A minibinder for an Oceanospirillales helix-turn-helix regulator

The starting design is a helical minibinder of 83 residues that lies against a helix-turn-helix transcriptional regulator from Oceanospirillales. Every structure and binding effect described here is computed, not measured.

The target sequence, which may be one domain of the protein: MANLSYKAFRKKALEREDVQAAMEEKAEFFALRRELIRMRQEAGMTQEDIAQAIGTQKTSICRLESANSKTLPSLGMLKKYAEATGHKLNITSSPV

The starting design: SDKDTADAIAIVFEETDDNPEYGEDPQAFLALVQRVLKENPEVSILDFVQEVYEIGGLDPEEVKDLSDDELSDRLLEVFFGNQ

The binder's first helix supplies much of the interface. Its A6 and A10 sit close against the target, F13 rests among target Y6, F9, R10, A13 and L14, and the acidic E14, E15, D17 and D18 face a basic patch made of target R10, R33 and R34. From the third helix, binder F29 meets target Y6 and binder E39 reaches target N68. The fourth helix covers the stretch from target F9 to R16, and the fifth approaches target Y6 and F9. Each design below makes one edit to the working design, meaning the best so far, and is compared with it.

The edit L58->A, in a binder loop, leaves predicted affinity about the same. Leucine lies against target A2, whereas alanine meets target M1, as does binder V78. One contact at the target's N-terminal tip seems to serve as well as another, and L58 stays.

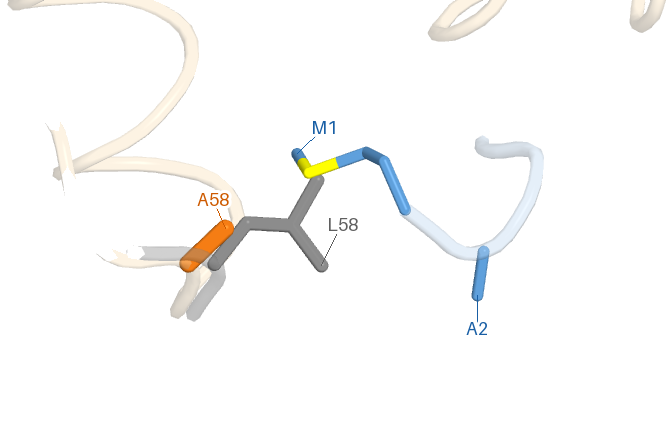
L58->A beside target M1 and A2, with the old side chain in gray, the new one in orange and target residues in blue. Only one of the repeated predictions is pictured each time, with dashes for its possible hydrogen bonds; some don't hold up in repeat predictions, and the text doesn't count them.

In the third helix, V36->I is neither favored nor disfavored by the calculation. Valine only grazes target N68, and the larger isoleucine finds no lasting contact with the target. The extra carbon adds nothing evident to the interface and is not kept.

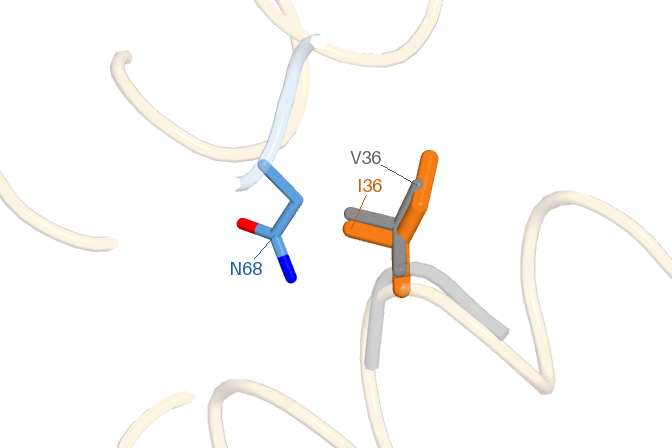
V36->I near target N68.

The design with E54->D, in the fourth helix, is predicted to bind about as well as the working design. Glutamate hardly reaches target R16, while aspartate forms a salt bridge with it. A surface charge pair may gain little over contact with water, which could explain the tie. E54 remains.

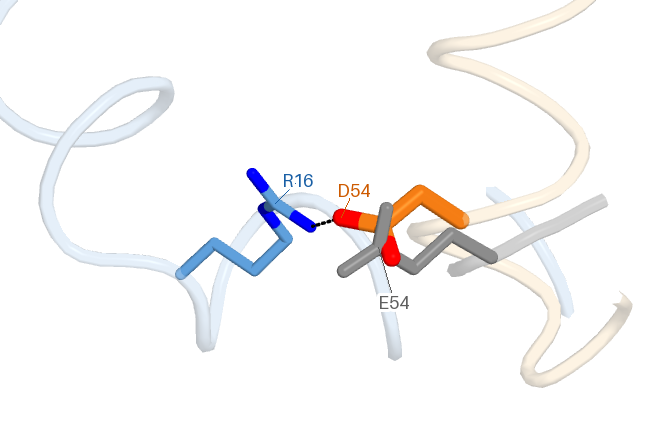
E54->D with target R16.

F79->L, in the fifth helix, is predicted to boost binding. Phenylalanine lies against target Y6 and F9. Leucine keeps both, also reaches target L4, and forms a backbone-to-backbone hydrogen bond with Y6, while the neighboring binder F80 comes to rest on that tyrosine. The smaller side chain probably lets this end of the binder settle closer while still covering the hydrophobic surface. This becomes the working design.

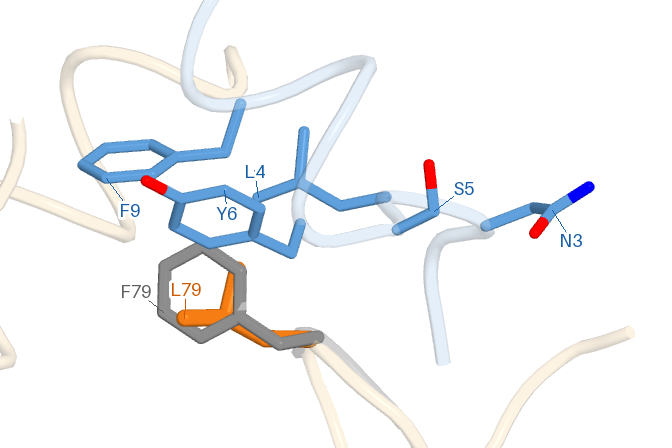
F79->L among target N3, L4, S5, Y6 and F9.

Predicted affinity holds steady with N82->D, in the binder's C-terminal tail. Both residues lean on target N3, although binder V78 loses its contact with target L4. The two side chains are alike in shape, and the new charge forms no salt bridge. The edit is set aside.

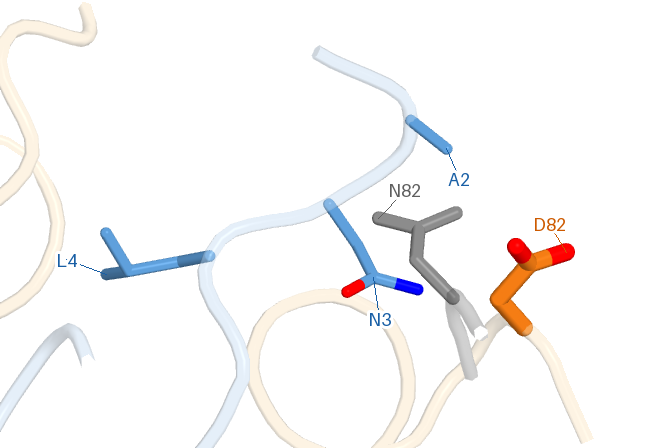
N82->D alongside target A2, N3 and L4.

At the binder's other end, S1->R is disfavored by the calculation. Neither serine nor arginine makes a persistent contact with the target, so the contacts do not explain the result. The working design keeps S1.

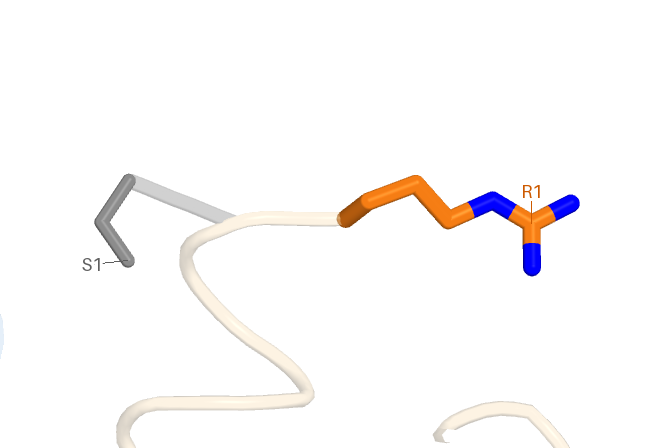
S1->R, with the old binder laid onto the new pose and no target residue near enough to draw.

F13->S, in the first helix, makes little difference to predicted binding. The ring's contacts with target Y6, F9, A13 and L14 disappear, leaving serine against target R10, to which it hydrogen bonds. Elsewhere, binder E15 and R35 gain hydrogen bonds to target S66 and N68 respectively, and binder D17 settles against target R10, while binder E14 loses its packing against target R33. The new polar contacts may offset the lost hydrophobic ones. F13 is retained.

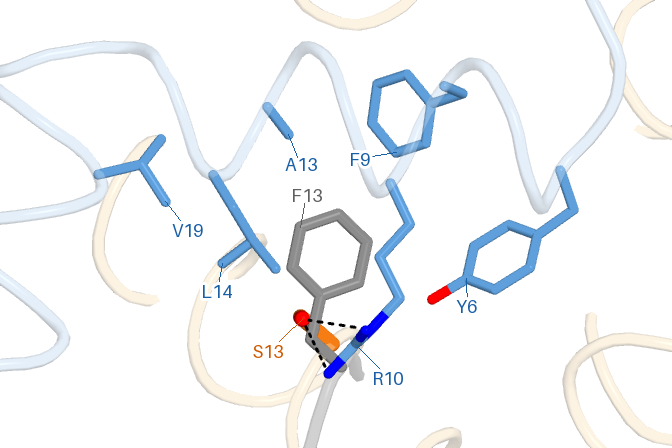
F13->S surrounded by target Y6, F9, R10, A13, L14 and V19.

One position along, E14->V gives a design that is predicted to bind worse. Glutamate forms salt bridges with target R33 and R34 and lies along target F30 and A67. Valine keeps the latter contacts and adds target M23, but cannot pair with the arginines; binder L79 also loses its packing against target Y6. The missing charge is a likely cause, and the edit is dropped.

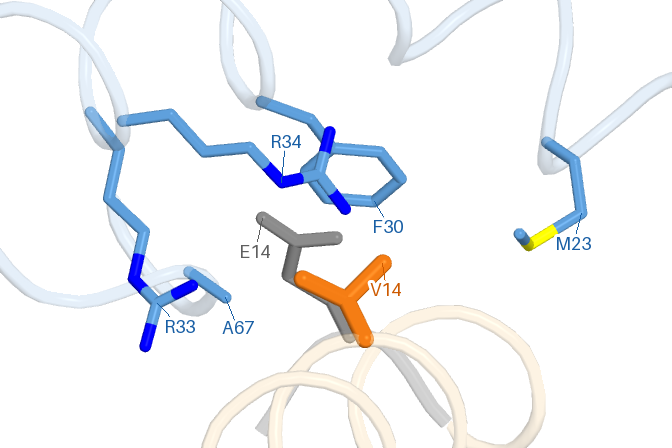
E14->V with target M23, F30, R33, R34 and A67.

The calculation is indifferent to D17->Q, also in the first helix. Aspartate makes salt bridges with target R10 and R34, whereas glutamine rests against R34 and hydrogen bonds to it. A neutral polar group apparently suffices at this part of the basic patch, but with no predicted gain, D17 stays.

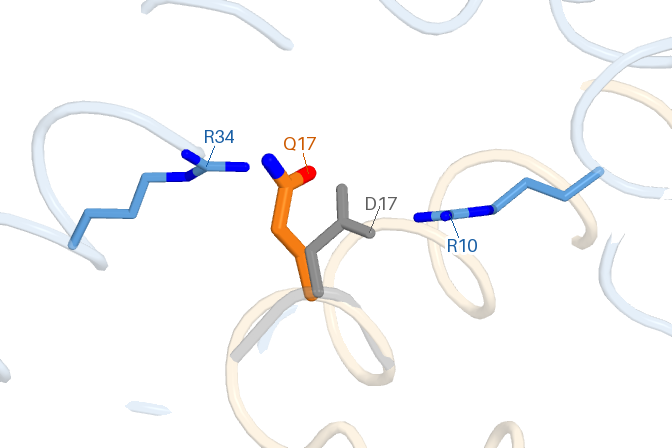
D17->Q beside target R10 and R34.

Predicted affinity is higher with D18->M in the binder's first helix. In the working design, aspartate pairs with target R33 and R34. Methionine gives up those salt bridges to lie against target R34 and I37. An arginine has a hydrocarbon stem beneath its charged tip, and together with the isoleucine this plausibly offers a good surface for a flexible nonpolar side chain. M18 joins L79 in the working design.

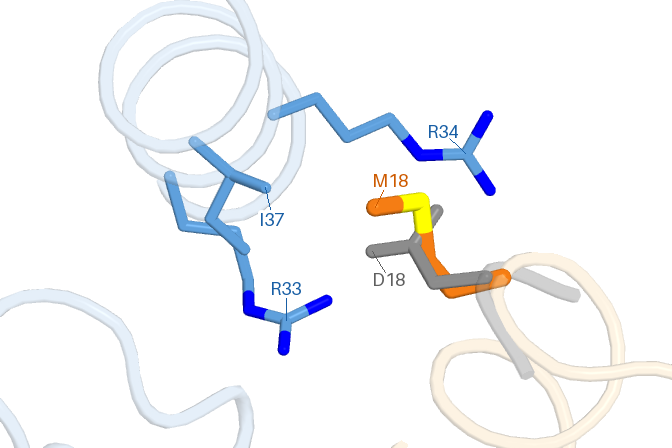
D18->M with target R33, R34 and I37.

Back in the fourth helix, E54->A has no clear effect on predicted binding. Alanine removes the glancing contact between glutamate and target R16 and makes no other. That contact therefore seems to contribute little. The edit is not carried forward.

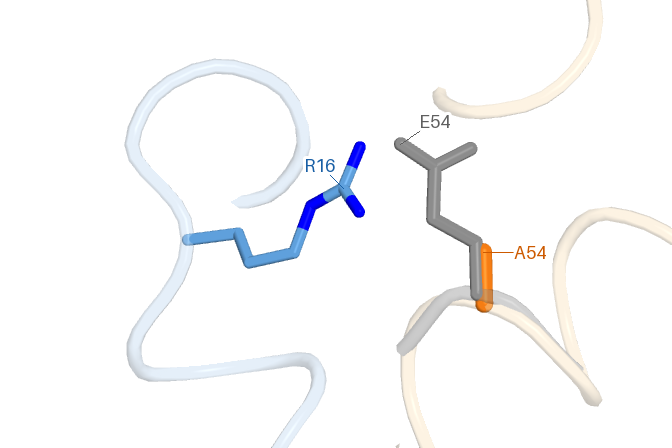
E54->A near target R16.

The neighboring edit I55->V also leaves predicted affinity roughly level. Valine is one carbon smaller, yet touches the same target residues as isoleucine: F9, K12, A13 and R16. Either branched hydrophobic side chain appears able to cover this surface, and the working design keeps I55.

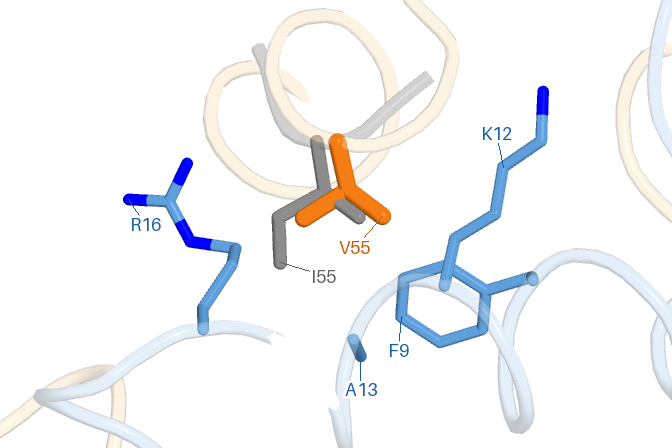
I55->V against target F9, K12, A13 and R16.

E14->L is predicted to diminish binding. Leucine lies against target M23, K26 and F30, abandoning glutamate's contacts with target R33, R34 and A67. Contacts change along the first helix: binder D7 gains a salt bridge with target K26 and binder F13 reaches target V19 and M23, but binder I11 leaves target A67 and N68, and binder D17 loses its salt bridge with target R34. As with valine, new nonpolar contacts do not seem to replace the pairing with the arginines. E14 stays.

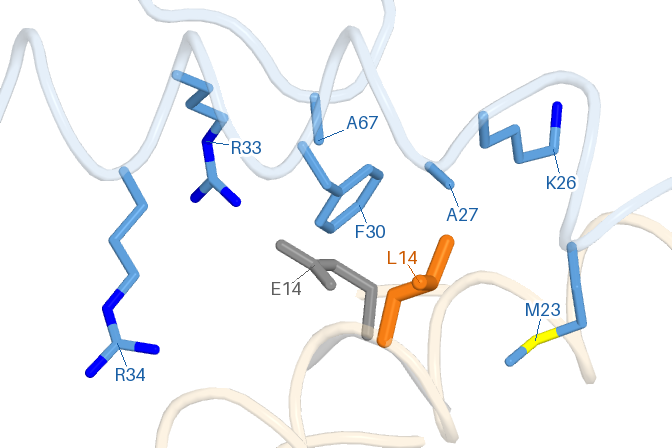
E14->L among target M23, K26, F30, R33, R34 and A67.

With E54->S, the design is predicted to bind much as before. Serine, like glutamate, only brushes target R16, and binder L58 picks up a contact with target A2. Aspartate, alanine and serine have each tied with glutamate, suggesting that the target asks little of this position. The working design is unchanged.

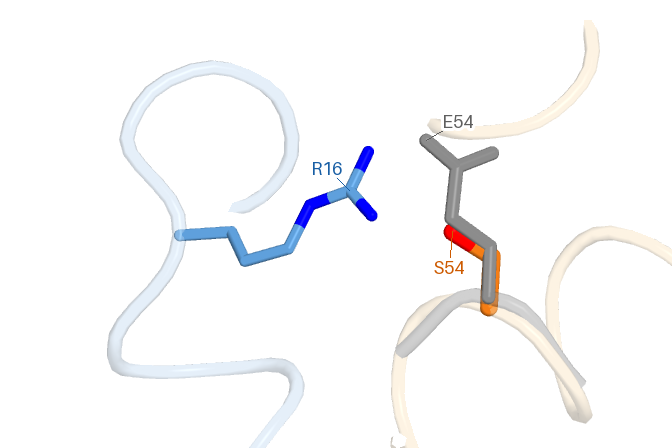
E54->S next to target R16.

T16->I, in the first helix, draws no preference from the calculation. Threonine both touches target Y6 and hydrogen bonds to it. Isoleucine keeps the contact without the bond, and binder I9 loses touch with target V19. The hydroxyl appears dispensable, though replacing it brings no predicted benefit, so T16 remains.

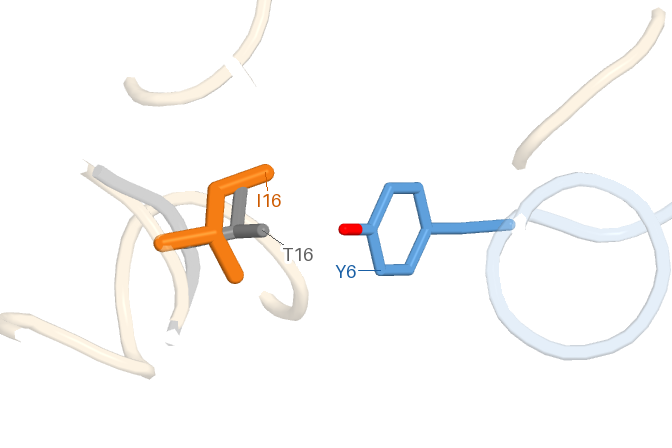
T16->I beside target Y6.

At the same position, T16->V leaves predicted binding essentially unchanged. Valine has nearly the shape of threonine, with a methyl in place of the hydroxyl, and it still rests on target Y6. Binder I9 again loses target V19, while binder L58 gains target A2. This supports the inference that a branched side chain against the ring is enough. The edit is not adopted.

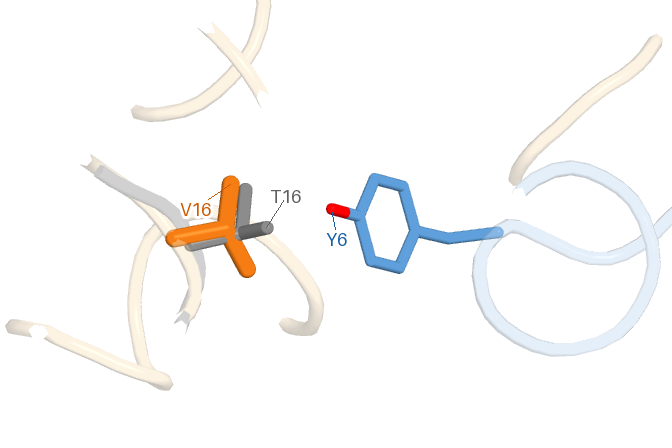
T16->V with target Y6.

In the third helix, E39->Q is neutral in the calculation. Glutamate and glutamine both lie against target N68 and hydrogen bond to it. Since asparagine is uncharged, an amide can presumably partner it as well as a carboxylate can. E39 is kept.

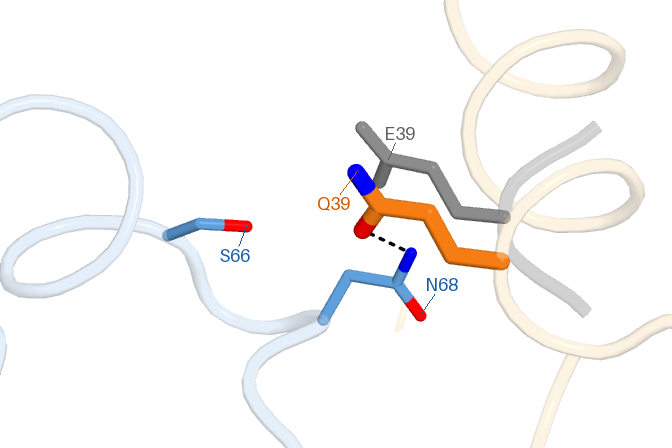
E39->Q near target S66 and N68.

Predicted affinity is lower with M18->E. Methionine's contacts with target R34 and I37 are lost, and glutamate lies against target R33 without forming a salt bridge. Both acidic residues tried here fall behind methionine, which suggests that this position benefits more from nonpolar contact than from negative charge. M18 stays.

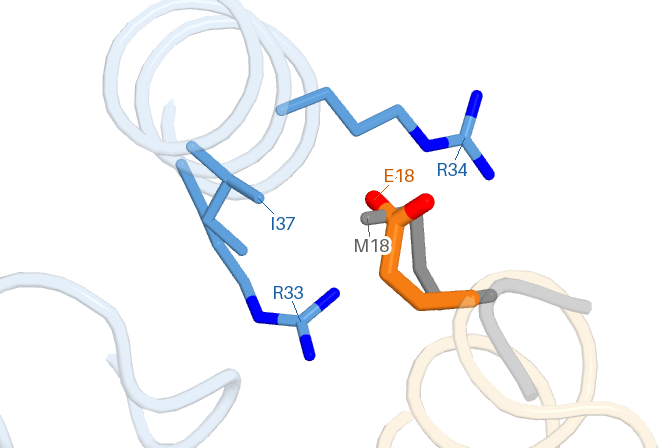
M18->E alongside target R33, R34 and I37.

The best design overall carries D18->M/F79->L. It is predicted to bind far better than the starting design, and its interface is modelled with confidence.

Its sequence: SDKDTADAIAIVFEETDMNPEYGEDPQAFLALVQRVLKENPEVSILDFVQEVYEIGGLDPEEVKDLSDDELSDRLLEVLFGNQ

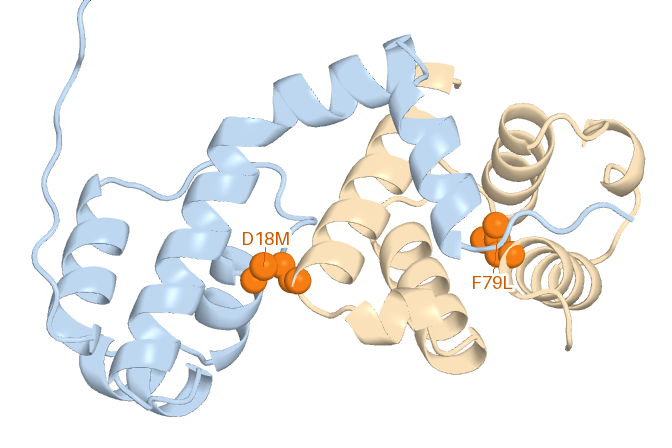
The whole final complex, with the target in pale blue, the binder in pale orange and the side chains of D18->M/F79->L as orange spheres.

Against this target, the predictions favor a binder that combines charge pairing with nonpolar contact at the basic patch. Binder position 14 does best with glutamate, paired with target R33 and R34, while position 18 does best with methionine, lying along target R34 and I37. Near the target's N-terminus, leucine is favored over phenylalanine at binder position 79, where it covers target L4 and F9 and its backbone hydrogen bonds to target Y6, with binder F80 against the same tyrosine.

Other interface positions allow more choice. The calculation accepts threonine, valine or isoleucine at binder position 16, isoleucine or valine at 55, and glutamine in place of the acid at 17 or 39. Even the well-connected binder F13 can become serine at little predicted cost, and the edits tried at binder positions 36, 54, 58 and 82 hardly matter. What the predictions advise against is valine or leucine at binder position 14, an acidic residue at 18 despite the nearby arginines, and, for reasons the contacts do not reveal, arginine at position 1.